Minibinder designs against acetylglutamate kinase from Thermaceae

Target sequence: MSEALLVKVGGSLRGAEALLDELAAYPGPLVLVHGGGPEIGAWLGRLGYESRFVGGLRVTPPEQLEVVEMALYLTGKRLAEGLSRRGRKALALSGRDALCLKGRALPELGRVGEVVEVEVGLLQDLLAKGYTPLLAPIALDAEGPLNVNADTAAGAVAGALGWPAVFLTDVEGVYRDPKDPRTRFPRLTPKEVEALKGEGVIQGGMIPKVEAALSALRAGAPWAAIAKGERGVLEAVLRGEAGTRFTL

Starting binder: RRFFREDDLENPASRRLVLFYAAPDVLDDMELRLDRFAARLKRSGGRGDRAARREYKRYRAAYSRLRDAQQDGDAFDEQNMEELIELAEFLES

Structure prediction before any mutation:
Amino acid sequence: MSEALLVKVGGSLRGAEALLDELAAYPGPLVLVHGGGPEIGAWLGRLGYESRFVGGLRVTPPEQLEVVEMALYLTGKRLAEGLSRRGRKALALSGRDALCLKGRALPELGRVGEVVEVEVGLLQDLLAKGYTPLLAPIALDAEGPLNVNADTAAGAVAGALGWPAVFLTDVEGVYRDPKDPRTRFPRLTPKEVEALKGEGVIQGGMIPKVEAALSALRAGAPWAAIAKGERGVLEAVLRGEAGTRFTL
Amino acid sequence: RRFFREDDLENPASRRLVLFYAAPDVLDDMELRLDRFAARLKRSGGRGDRAARREYKRYRAAYSRLRDAQQDGDAFDEQNMEELIELAEFLES
């Protein structure tokens, strides 16, 4: 039972041991996408830049993009090293490698965009040779690199591979009552999501995570899940025993 | 205005979830507060404002750390939770 999974992870190495152990021990094929982690803002700040956000997206003028890329690529190398030392041969890449993530700019935010095409050939070749690709959320348009949302990039890659997308986060899933862990929804459809938003049950910080899972379904993932990044979680998600699963 | 109930923060099991849900509202309001702060610093011309400029930079940095953590889904280590509570208290004072 070695299901292939696209897994979105955070970019922070702080407290990542359980996550890295889980990813390394997973017996099936993996493709990973990582978030930005704390290093982007830290390096921009040291260099005298102010971070600005619109709708939760980092505004990325061209002069800041180099710093964003340096922080992301170092983060990816650190995660890939952690996995490789655990026996999972991870290889840190971005959408620039073999032009595998093509994007479209959202020019009002600077060099920010969204993934519009994924060339899976590189990923499939690496998987066939026993590597685990780990993608930084950088895509390309005709003018160069674009900073992209890591969650929607993960969904796009999952859709292009035809694989489920598992979004690992700090919470165990979607709850009716965040104060009562027993109220976690094991499964949700897009129609149920819209109803729960209208009720105020899905709100706040849960909205962007649920929207990322739904975007993966629209991109072609057969299902998506939100789950907590801890040991045993991937097999528990596959068994329907952890997280919140999303299907059409 | 209140971003969360105080007794919701007393239970360690629910504290992380409650703050995860509240974070976008706190951060949106903090962004507006920081923009007004920046405008005031520009109007005063910068001279004699060293303490105010350091305070602005401190809050801007905390805001940026929490935005990055929120996007990653890991806003909720102990330090980030404490910083988010601090920002919420600042906004409510």

All structures and binding effects described here are inferred by computation, not observed in experiments.

Design 1. The binder change D77S leaves computed binding about level. D77, in the loop after helix 3, forms a salt bridge with target R14, whereas serine holds no steady contact. The bridge therefore appears dispensable. The starting binder remains the working design.

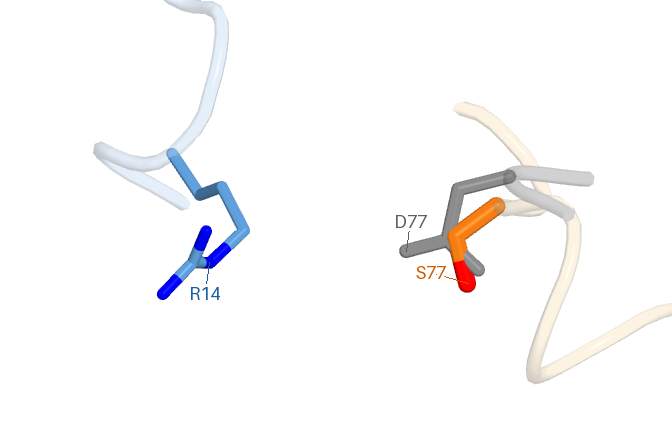
D77S near target R14, with the old side chain gray, the new one orange and target residues blue. Here and below, any dashes link polar atoms that lie close in one sampled model; some don't hold up in repeat predictions, and the text doesn't count them.

Design 2. With Y21M, Q71W and G73L, computed binding goes down sharply. In the working design, Y21 on helix 2 rests against target P178, Q203 and M206, while Q71 and G73 hydrogen-bond to target G56 and T169. The variant cannot be placed reliably, so contacts do not explain the loss.

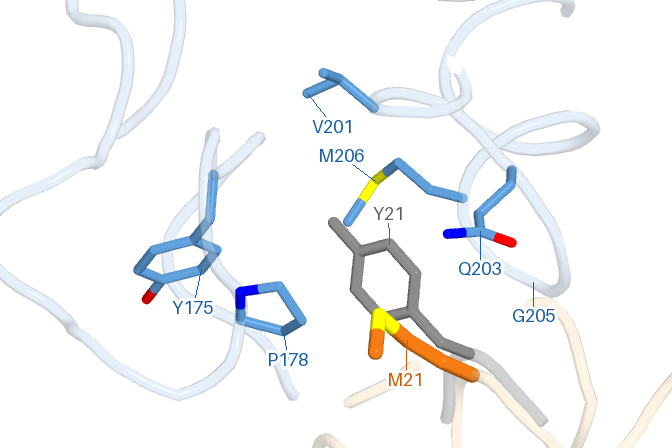
Y21M overlaid on the working design's pose, near target Y175, P178, Q203 and M206.

Design 3. R60D, Q71Y and D72T, all on helix 3, give a large predicted loss. D60 gives up the arginine's contact with target E50, and Y71 finds new partners in target L57, V148 and N149. D72 hydrogen-bonds to the backbone of target G11, G36 and G37, bonds that T72 lacks. Glycine-rich loops expose backbone NH groups that suit a carboxylate, so its removal may contribute, although binder D74 takes over two of those partners.

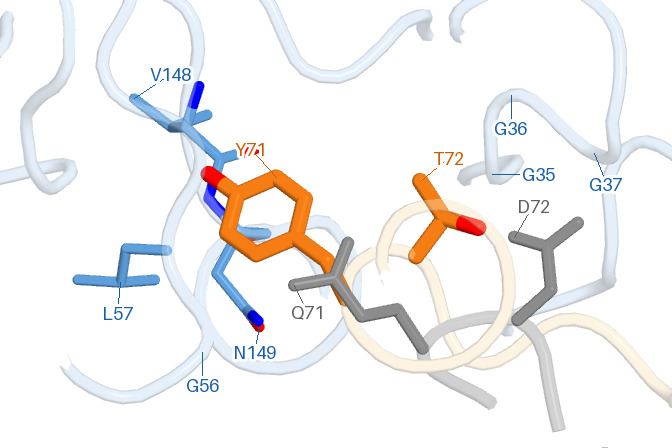
D72T and Q71Y near target G35, G36, G37, L57 and N149.

Design 4. L17M produces no clear predicted difference and is not kept. At this helix 2 position, methionine touches the same target residues as leucine: V171, Y175 and P178. This nonpolar patch seems to accept either side chain.

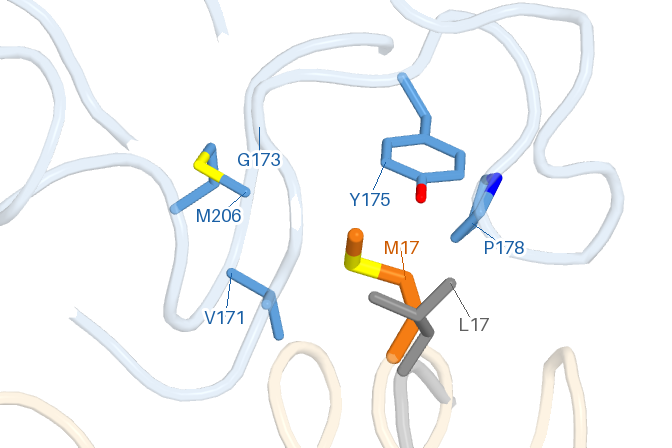
L17M beside target V171, Y175 and P178.

Design 5. The combination of F20T, R67K and D77I underperforms badly in silico. Originally, F20 lies against target V171, G205 and M206, R67 against target F53, and D77 pairs with target R14. No dependable binding geometry emerges for the variant. Since design 1 tolerates losing the salt bridge, removal of the F20 ring is a plausible but unisolated cause.

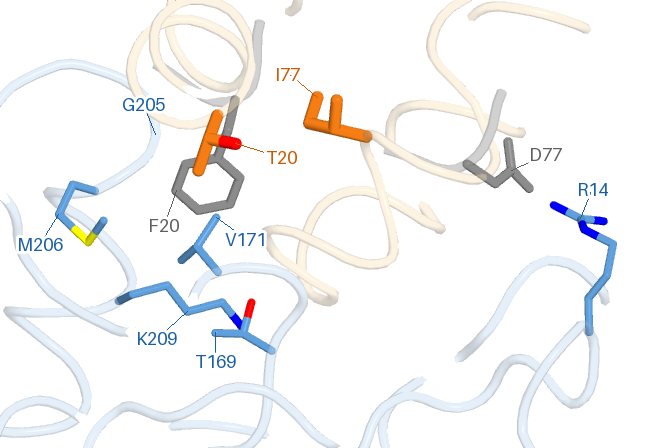
F20T and D77I overlaid on the working design's pose, near target R14, V171, G205 and M206.

Design 6. Y21F, Q71E and D72N send computed binding far down. These modest substitutions remove a hydroxyl at binder position 21, add a negative charge at 71 and neutralize the aspartate facing the target's glycine-rich loops. The modelled placement is too uncertain to show which matters.

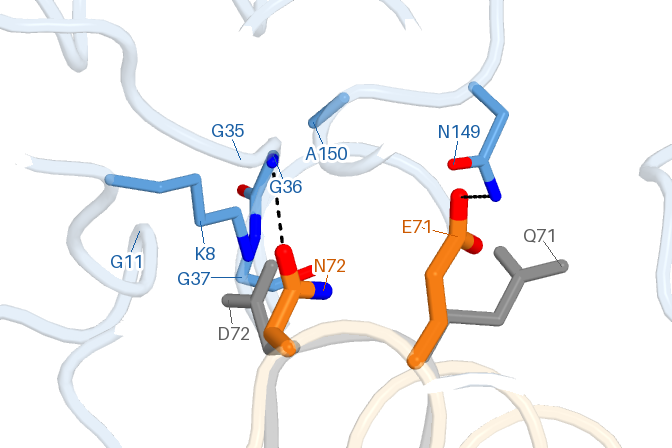
D72N and Q71E near target K8, G11, G36, G37 and N149.

Design 7. L17F, F20V and R67I bring a predicted loss. F17 and I67 keep their predecessors' partners, but V20 touches only target D170, abandoning V171, G205 and M206. Binder Y21 shifts from target P178 and Q203 toward V171 and G205. Valine may be too small to fill the phenylalanine's place.

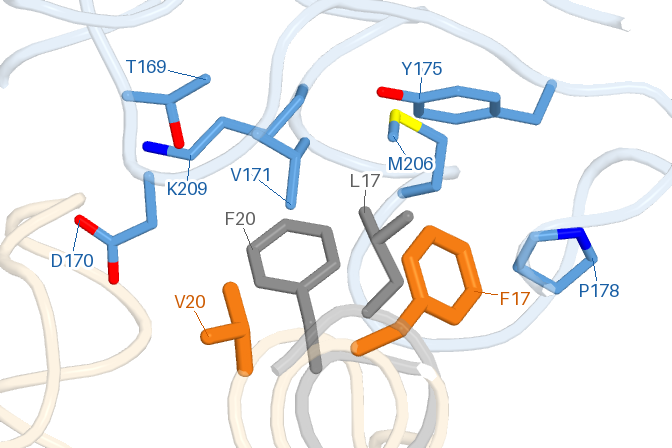
L17F and F20V near target D170, V171, Y175, P178 and M206.

Design 8. After R16E, L17Y and P24L, all on helix 2, computed binding goes down steeply. E16 only grazes target D170, where arginine sat closely, perhaps because like charges repel. Y17 loses target Y175, and L24 fails to maintain the proline's contact with target G204 and G205.

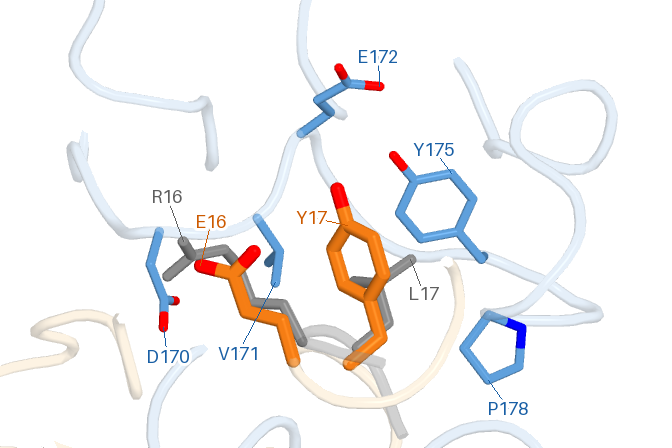
L17Y and R16E near target D170, V171, Y175 and P178.

Design 9. A variant carrying L17Y, D35E and G73K underperforms by a wide margin in silico. Y17 now adds target M206 and a hydrogen bond to the target Y175 backbone, but binder F20 and Y21 lose target V171 and P178, respectively, suggesting crowding. E35 drops the salt bridge to target R52. K73 pairs with target D151 but also approaches the like-charged target K209.

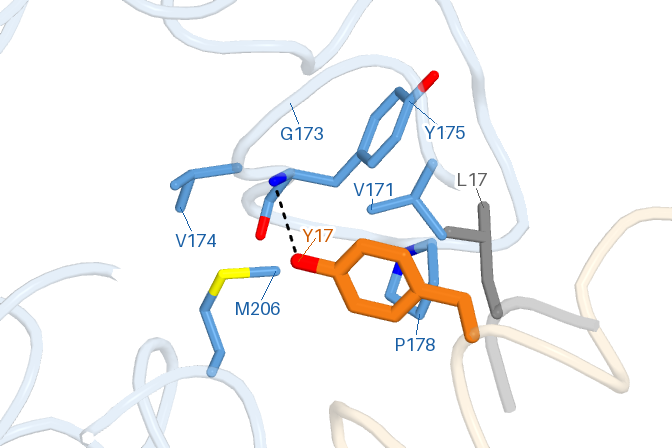
L17Y among target V171, Y175, P178 and M206.

Design 10. D8T, D68T and D72N result in a large predicted loss. They remove three carboxylates, which engage target K179, R58 and the glycine-rich loops, respectively. Lost charge complementarity is a possible reason, but the variant has no trustworthy modelled position from which to judge.

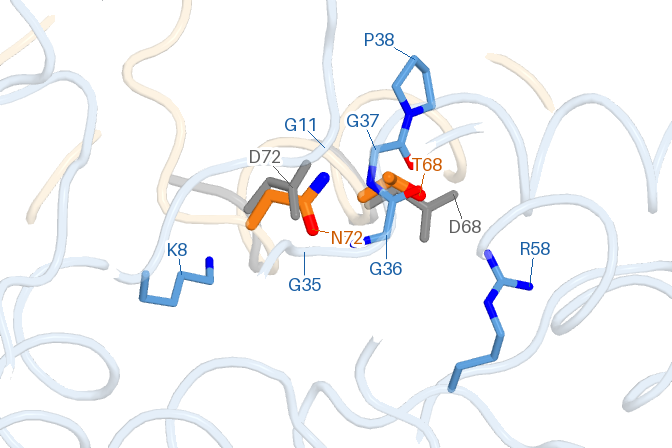
D72N and D68T overlaid on the working design's pose, near target G11, G36, G37 and R58.

Design 11. With L17I alone, computed binding goes up. Isoleucine retains target V171, Y175 and P178 and also reaches P181. Binder S14 gains target P181 too, and binder Y21 now contacts target Y175 and hydrogen-bonds to its backbone. Branching nearer the main chain may fit this patch better while leaving room for the tyrosine. This becomes the working design.

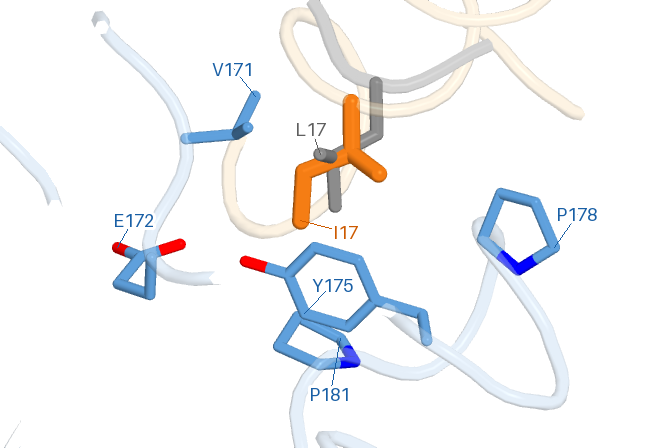
L17I beside target V171, Y175, P178 and P181.

Design 12. Adding D8T, R67M and F76R causes a large predicted loss. T8 lets go of target K179, while M67 keeps target F53 and adds G56. R76, in the loop after helix 3, preserves the main-chain hydrogen bond to target D170. Binder S14 and R16 also lose contacts, so loosening around the start of helix 2 may be responsible.

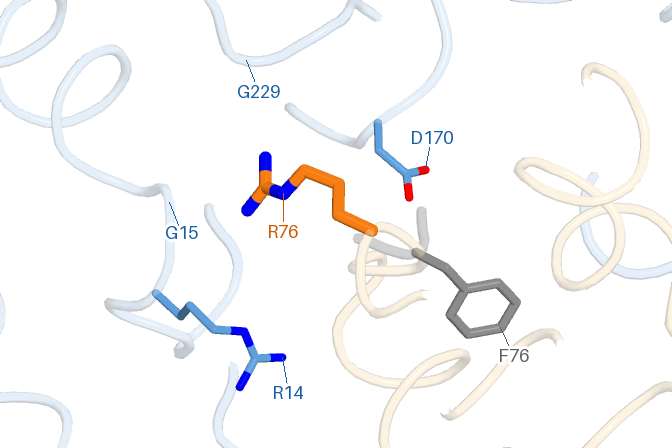
F76R near target R14, G15, D170 and G229.

Design 13. Together, E31Q, R67W and Q71I outperform the working design in silico. On helix 2, Q31 trades a salt bridge with target R52 for close contact with it and a hydrogen bond to the target F53 backbone. W67 covers target G56 as well as F53. I71 settles on both, where glutamine made only glancing contacts, and its backbone hydrogen-bonds to target K209. Better burial of the F53 ring is a likely benefit, though no change is tested alone. All three enter the working design.

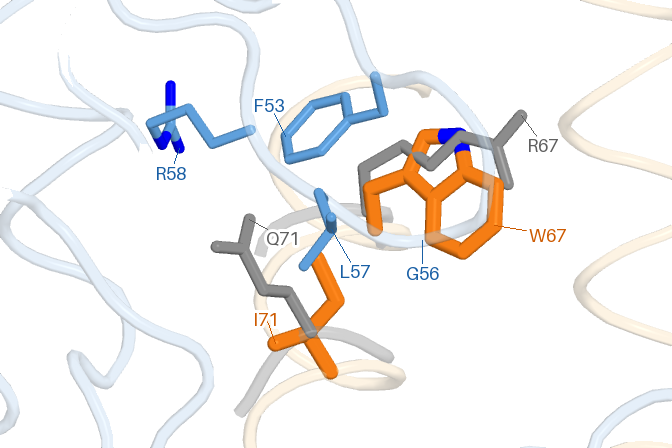
Q71I and R67W near target F53, G56, L57 and R58.

Design 14. V18I, Y21L and D72T drive computed binding down substantially. On helix 2, I18 loses target P178 and K179, and L21 keeps only P178, giving up Y175, G205 and M206. T72 again lacks the aspartate's hydrogen bonds to target G11, G36 and G37. Two separate parts of the interface thin out, and either could account for the loss.

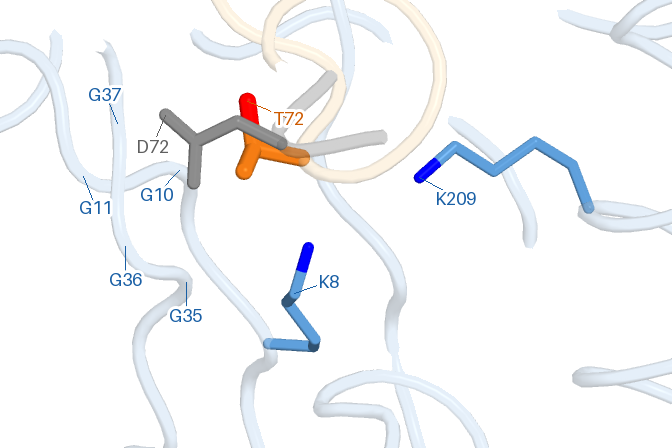
D72T near target K8, G10, G11, G35, G36 and G37.

Design 13 is the best overall, carrying L17I, E31Q, R67W and Q71I. It far outperforms the starting binder in silico, and its interface is predicted with confidence.

Final binder: RRFFREDDLENPASRRIVLFYAAPDVLDDMQLRLDRFAARLKRSGGRGDRAARREYKRYRAAYSRLWDAQIDGDAFDEQNMEELIELAEFLES

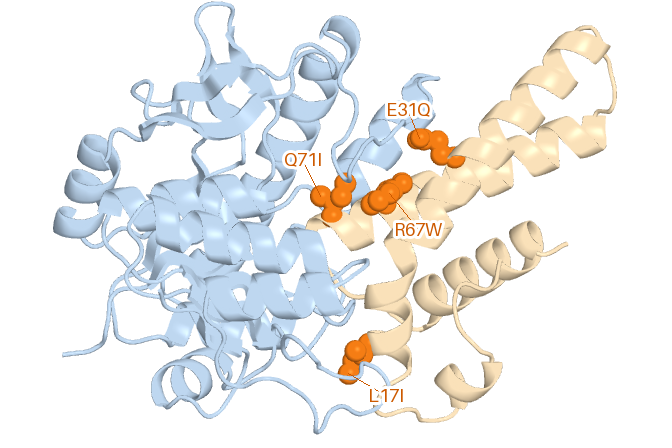
The final complex, with the target pale blue, the binder pale orange and side chains that differ from the start as orange spheres.

The predictions favor a binder that covers two nonpolar patches and places an acidic group between the target's glycine-rich loops. For the patch around target V171, Y175, P178 and M206, they favor isoleucine at binder position 17, with F20 and Y21 retained. Around target F53 and G56, they favor W67 and I71, accompanied by Q31. Binder D72 supplies the carboxylate for the backbone of target G11, G36 and G37. Binder D35 and D68 pair with target R52 and R58, while the salt bridge from binder D77 appears optional.

The predictions argue against aromatic residues at binder position 17, small residues at 20, and replacing Y21 or D72. Every such variant shows a predicted loss, but each also carries other changes, so these cautions are less certain than the isolated predicted gain from L17I.